The target was a DUF427 domain-containing protein, possibly a single domain of it.

Target sequence: MAKAMWNGQTVAESESFETVEGNIYFPEESVKREFLRPSSTSSSCPWKGQARYFTLLVDGQENPDAAWYYPDPKPAARSVKHHIAFWRGVEVSK

Starting nanobody (VHH), numbered sequentially like the target: QVQLVESGGGSAQPGGSLRLSCAVSGSINNNVLIGWFRQAPGKQRELVARIIKPNSAMNYADSVKGRFTISRDNGWNTVYLQSNSLKPEDSAVYYCNVEDYKTGTLDPYDYWGQGTQVTVSS

The two are predicted to dock like this:
Amino acid sequence: MAKAMWNGQTVAESESFETVEGNIYFPEESVKREFLRPSSTSSSCPWKGQARYFTLLVDGQENPDAAWYYPDPKPAARSVKHHIAFWRGVEVSK
Amino acid sequence: QVQLVESGGGSAQPGGSLRLSCAVSGSINNNVLIGWFRQAPGKQRELVARIIKPNSAMNYADSVKGRFTISRDNGWNTVYLQSNSLKPEDSAVYYCNVEDYKTGTLDPYDYWGQGTQVTVSS
């Protein structure tokens, strides 16, 4: 069971997940979308491709770009398609 | 407890290259940004390039895209900045930086090196 928590709330929880580079990637359907806000931030990984981001907003507290995902991952990272990972102080456990 | 030591600075001609290195000692957490900032006299310190360690993503300032490349060794003991096609406006003190995001916090701990001077002749 993987769980992600921010500002006292569970933002994602799933028995199914991927682990890549030590990061837990939650199936997108397991993430509470009411806590996600759009972000214009993007970045590039040489082998995973272009990452897009969400800002977390939980009970009035923002955590900018605290979630990332790959909408069109390169072949070596296809397992993380439709998954979301968290960082920037989000507590992630399994 | 992270210590950062820059090297590889010096003088260059316009169009030249320098390779900066940042030696990293101590334990680095996974939830960090690591990279390079620079500060020219009379200007604010600005981002040059950084790696988001958890996802290996790389961000570059617009002013250096296509000319500078950030990289690291497999163990994250050294982070590099390959600075090509140097211009006089690239002259600055270059600082290695780690921003460490602790679980449950928005404010990172910042670690800075002492800096290395890059001077590109005009």

Every structure and every statement about binding here came from computation, not from experimental measurement.

## Candidate 1: A57R and L106F

The starting nanobody, the first template, could not be placed reliably on the target, so neither A57 in CDR2 nor L106 in CDR3 had known partners. With A57R and L106F, predicted binding moved downward. The candidate also lacked a dependable pose, leaving the decline unexplained.

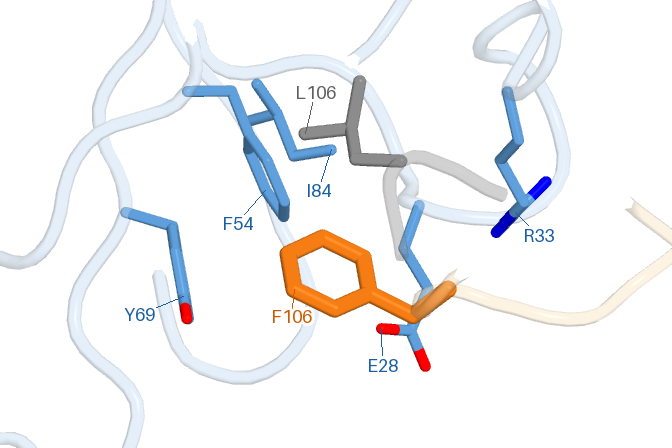
L106F, with the old binder laid onto the new pose, the old side chain gray, the new one orange and target residues E28, R33, F54, Y69 and I84 blue. Here and below, any dashes link polar atoms that lie close in one sampled model; only those that persist from model to model count as bonds in the text.

## Candidate 2: N30Y and Y101K

N30 in CDR1 and Y101 in CDR3 likewise had no assignable contacts. Replacing them with tyrosine and lysine, respectively, was predicted to be a setback. The binder's position remained uncertain, and the two effects could not be separated.

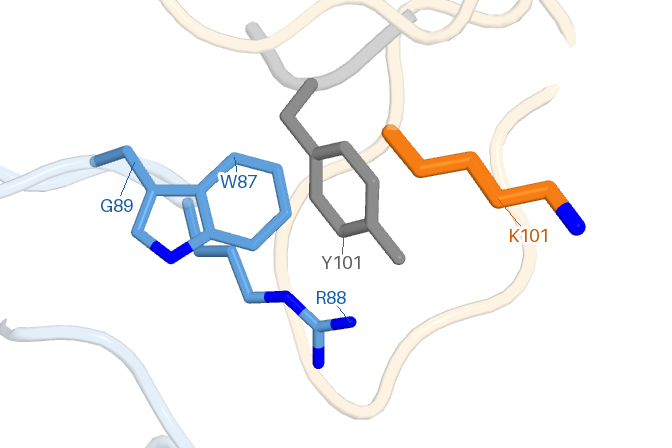
Y101K with target W87, R88 and G89.

## Candidate 3: N31H

N31, also in CDR1, had no established partner. With N31H installed, the nanobody was predicted to be a far superior binder, and it became the template. A credible pose emerged in which H31 packed against target W87 and hydrogen-bonded to the backbone of target G89. Histidine combines a flat ring with polar nitrogens, which probably suited a loop offering both an indole and accessible backbone.

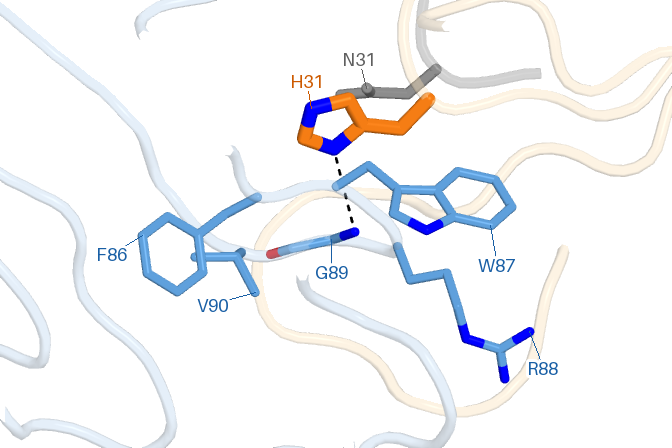
N31H with target F86, W87, R88, G89 and V90.

## Candidate 4: L33Y and L106I

L33 in CDR1 rested against target W87, and L106 against target W6, Q61 and N63. Together, L33Y and L106I boosted predicted binding, and both were carried forward. Y33 still lay against W87, while I106 kept W6 and Q61 but left N63. Aromatic packing on the tryptophan may have helped, although neither replacement was tested alone.

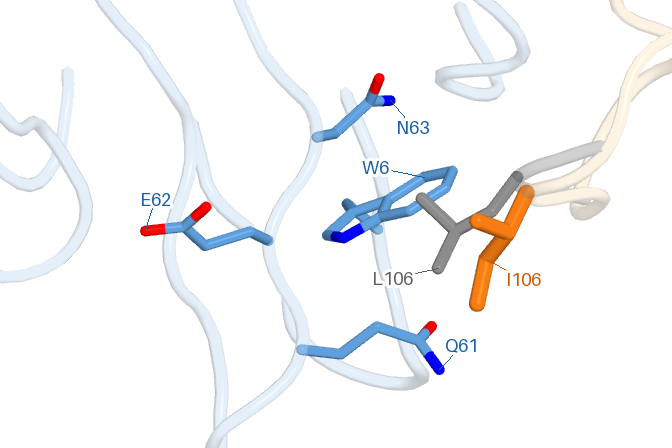
L106I with target W6, Q61, E62 and N63.

## Candidate 5: Y101T and G104A

In CDR3, Y101 packed against and hydrogen-bonded to target R88, while G104 paired backbone to backbone with target G89. The Y101T/G104A variant's modelled engagement faded sharply, and the template was kept.

T101 retained the packing without the hydrogen bond, and A104 made no stable contact. Binder I52, T103 and I106 lost packing on target Y53, E91 and W6, respectively, and new hydrogen bonds from binder Y33, S56 and M58 did not compensate. Threonine may have been too short, or alanine may have hindered a backbone shape open to glycine.

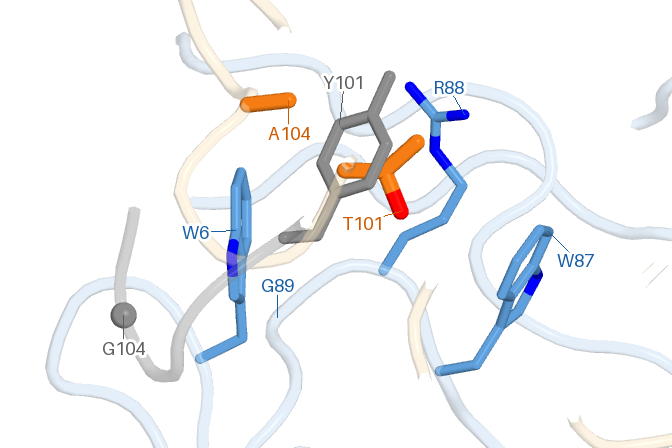
Y101T and G104A with target W6, W87, R88 and G89.

## Candidate 6: N55H

N55 in CDR2 hydrogen-bonded to target Y53 and packed against target W68. N55H sent predicted binding upward and entered the template.

H55 preserved both contacts, added packing and a hydrogen bond with target Y70, and bonded through its backbone to target K48. The ring plausibly filled this aromatic patch better while remaining polar. Elsewhere, binder Y33 gained a hydrogen bond to target R88, and binder M58 paired with the backbone of target S44 and packed on P46, though binder I52 left target Y53.

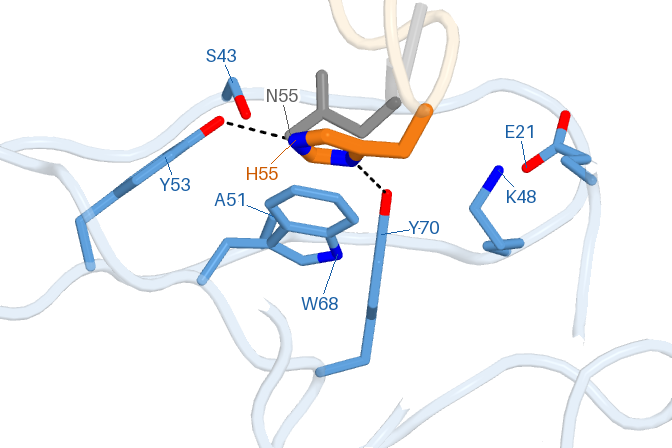
N55H with target E21, S43, K48, A51, Y53, W68 and Y70.

## Candidate 7: I52L

I52 in CDR2 packed against target W87. Its replacement by leucine was predicted to be a major setback and was discarded. L52 still reached W87, but binder H31 lost its hydrogen bonds to the backbone of target R88 and G89, and binder Y33 lost its bond to R88. Moving the side-chain branch probably shifted how the target loop sat against CDR1.

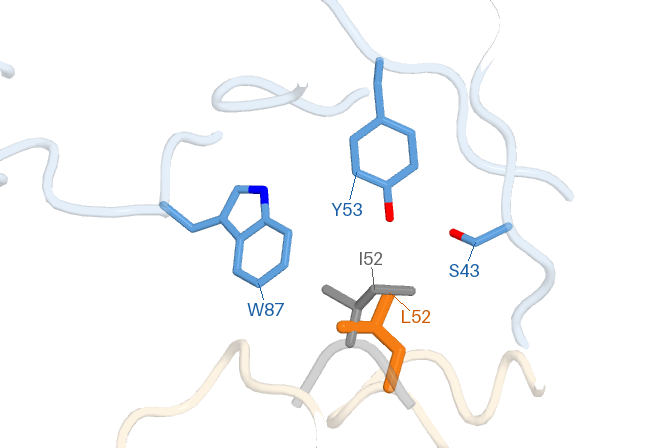
I52L with target S43, Y53 and W87.

## Candidate 8: Y33E

Binder Y33 lay against target W87 and hydrogen-bonded to target R88. With Y33E installed, the nanobody was expected to be an inferior binder, so tyrosine stayed. E33 kept contact with W87 and formed a salt bridge with R88, and binder Y101 gained packing on W87, but binder H31 lost its bond to the R88 backbone. The charge pair apparently did not repay the loss of a ring and the cost of desolvating a carboxylate.

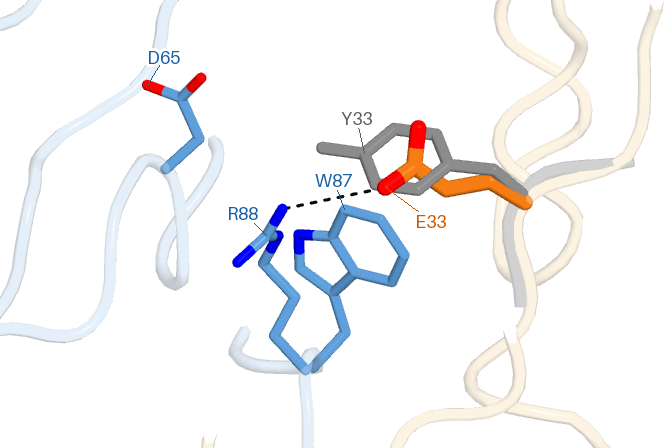
Y33E with target D65, W87 and R88.

## Candidate 9: H31L and M58S

Binder H31 packed on target W87 and bonded to the backbone of R88 and G89, while M58 in CDR2 paired with target S44 and packed on P46. H31L with M58S greatly reduced predicted binding, and neither was retained. No reliable pose survived. Leucine cannot form histidine's side-chain hydrogen bonds, and serine offers little to pack against proline, so either could have contributed.

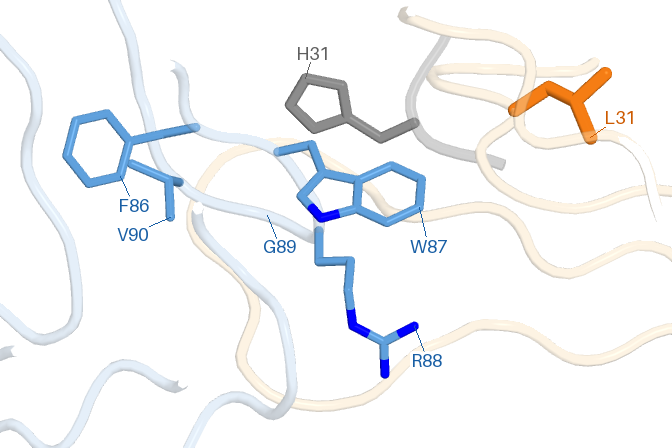
H31L with target F86, W87, R88, G89 and V90.

## Candidate 10: H31V and I52D

Binder H31 and I52 both leaned on target W87, with H31 also holding the adjoining backbone. The H31V/I52D variant's computed engagement fell steeply, leaving the template unchanged. The binder again could not be placed with confidence. Valine removed the polar ring and aspartate put a charge where a hydrophobic group had been, probably a poor combination for this loop.

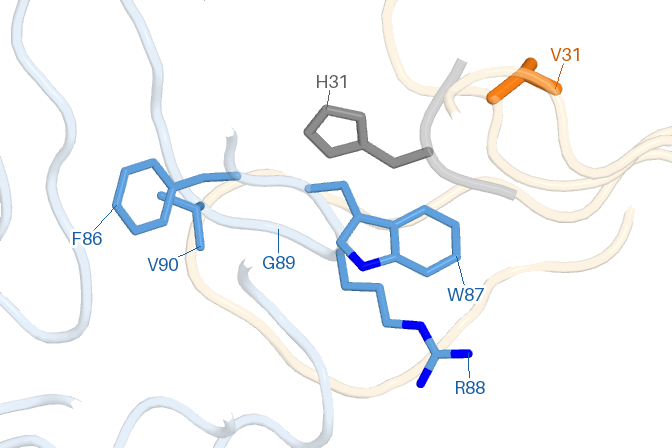
H31V with target F86, W87, R88, G89 and V90.

## Candidate 11: N59Y

N59 in CDR2 hydrogen-bonded to the backbone of target S42. N59Y moved predicted binding in neither direction and was not adopted. Y59 only grazed S42, suggesting that the original bond contributed little.

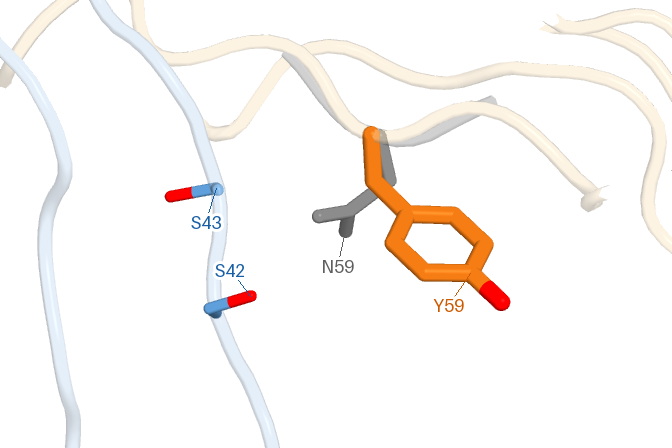
N59Y with target S42 and S43.

## Candidate 12: K102Y

K102 in CDR3 made only glancing contact with target G89. K102Y was predicted to be a wash, and lysine remained. Y102 was equally peripheral, which probably explained why exchanging a charge for a ring mattered so little.

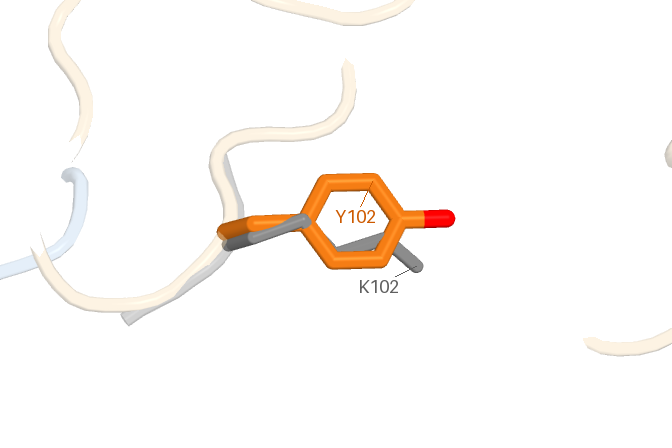
K102Y, with no target residue close enough to be drawn.

## Candidate 13: A57S

Binder A57 lightly brushed target S43, S44, C45, Y53 and Y70. With A57S installed, the nanobody was predicted to be an equivalent binder, and the template stood. S57 hydrogen-bonded to target S43 and the backbone of S44, while binder M58 lost its packing on target P46. The gain and loss may have cancelled.

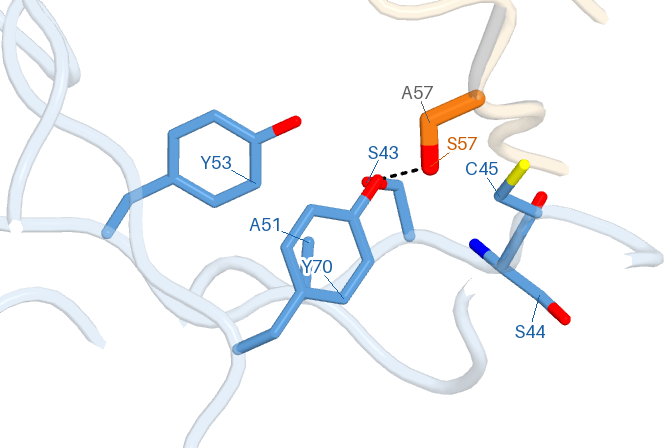
A57S with target S43, S44, C45, A51, Y53 and Y70.

## Candidate 14: H55N and I106T

Binder H55 contacted target K48, Y53, W68 and Y70, and I106 packed on target W6 and Q61. H55N with I106T reduced predicted binding and was set aside.

N55 lost only Y70, and T106 exchanged Q61 for N63. Binder I52 regained target Y53, but binder Y33, M58 and N59 lost contacts with target R88, P46 and S42, respectively. This largely reversed candidate 6, implicating the histidine, although the more polar T106 may have shared the blame.

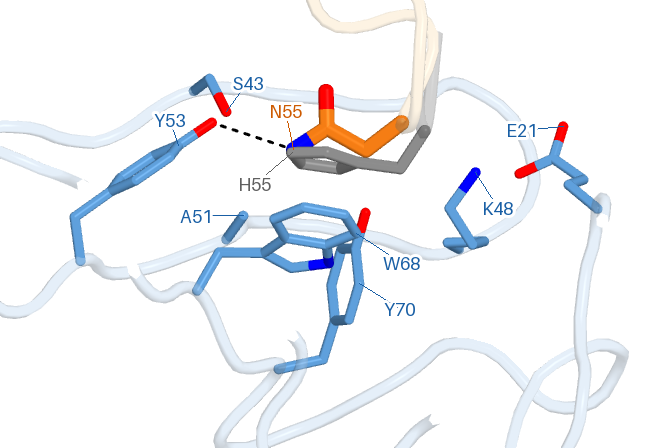
H55N with target E21, S43, K48, A51, Y53, W68 and Y70.

## Candidate 15: N59L and Y101K

Binder N59 bonded to the backbone of target S42, and Y101 both bonded to and packed on target R88. The N59L/Y101K variant's predicted engagement dropped markedly, and it was rejected. Its pose was unreliable. Since position 59 had tolerated tyrosine, a lysine repelled by R88 was the likelier cause, but it was not isolated.

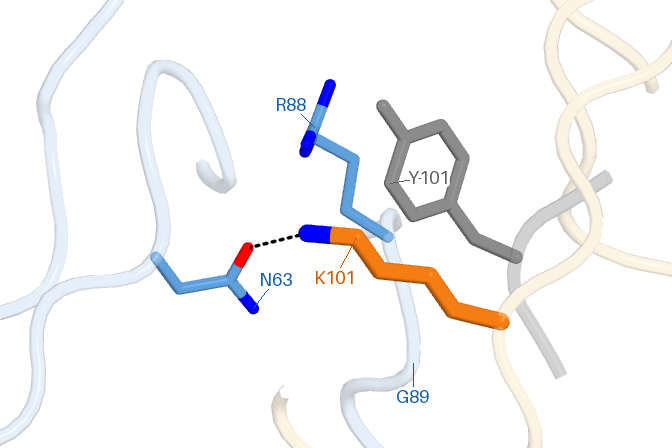
Y101K with target N63, R88 and G89.

## Candidate 16: A57H

Binder A57 sat close to target S43, S44, C45, Y53 and Y70 with little direct contact. A57H sent predicted binding sharply downward and was not kept.

H57 packed on target S43, S44, C45 and Y70 and hydrogen-bonded to all but C45, and binder H31 gained packing on target G89. However, binder H55 lost Y70, and M58 lost its backbone pairing with S44. A site that accepted alanine or serine seemingly could not fit a ring without displacing neighboring contacts.

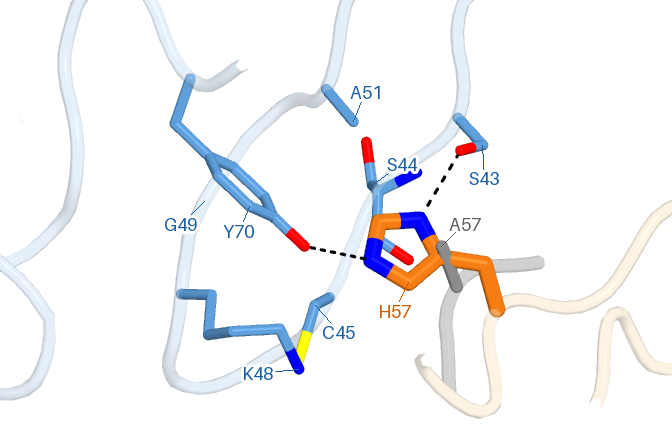
A57H with target S43, S44, C45, K48, G49, A51 and Y70.

## What the predictions favored

The best design was candidate 6, carrying N31H, L33Y, N55H and L106I. It had a confidently modelled interface and was predicted to bind far better than the starting nanobody.

Final sequence: QVQLVESGGGSAQPGGSLRLSCAVSGSINNHVYIGWFRQAPGKQRELVARIIKPHSAMNYADSVKGRFTISRDNGWNTVYLQSNSLKPEDSAVYYCNVEDYKTGTIDPYDYWGQGTQVTVSS

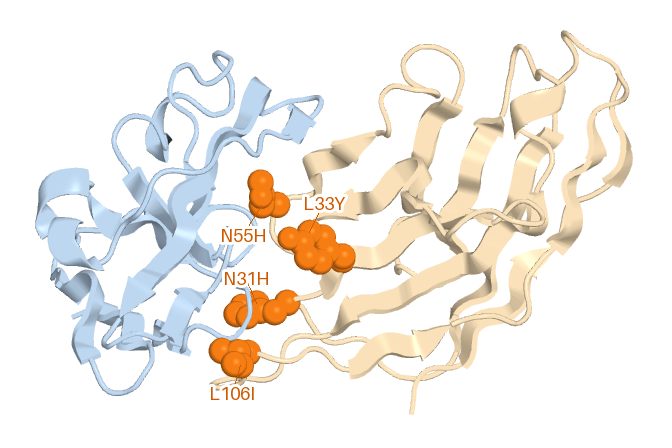
The final complex, with the target pale blue, the binder pale orange and side chains differing from the start as orange spheres.

At the target's W87–G89 loop, the predictions favored histidine at binder position 31, tyrosine over glutamate at 33, and isoleucine over leucine at 52. At the target's aromatic patch of Y53, W68 and Y70, they favored histidine at 55, beside binder P54, which packed on both W68 and W87. Position 57 needed to stay small, whereas 59 and 102 tolerated tyrosine.

Evidence from paired replacements, and therefore less certain, supported keeping binder M58, Y101, G104 and a hydrophobic residue at 106 against target W6. The changes to avoid were bulk at 57, acidic residues against target W87 and probably a positive charge facing target R88. New contacts brought no predicted benefit when they cost the binder its hold on that loop's backbone or on target Y70.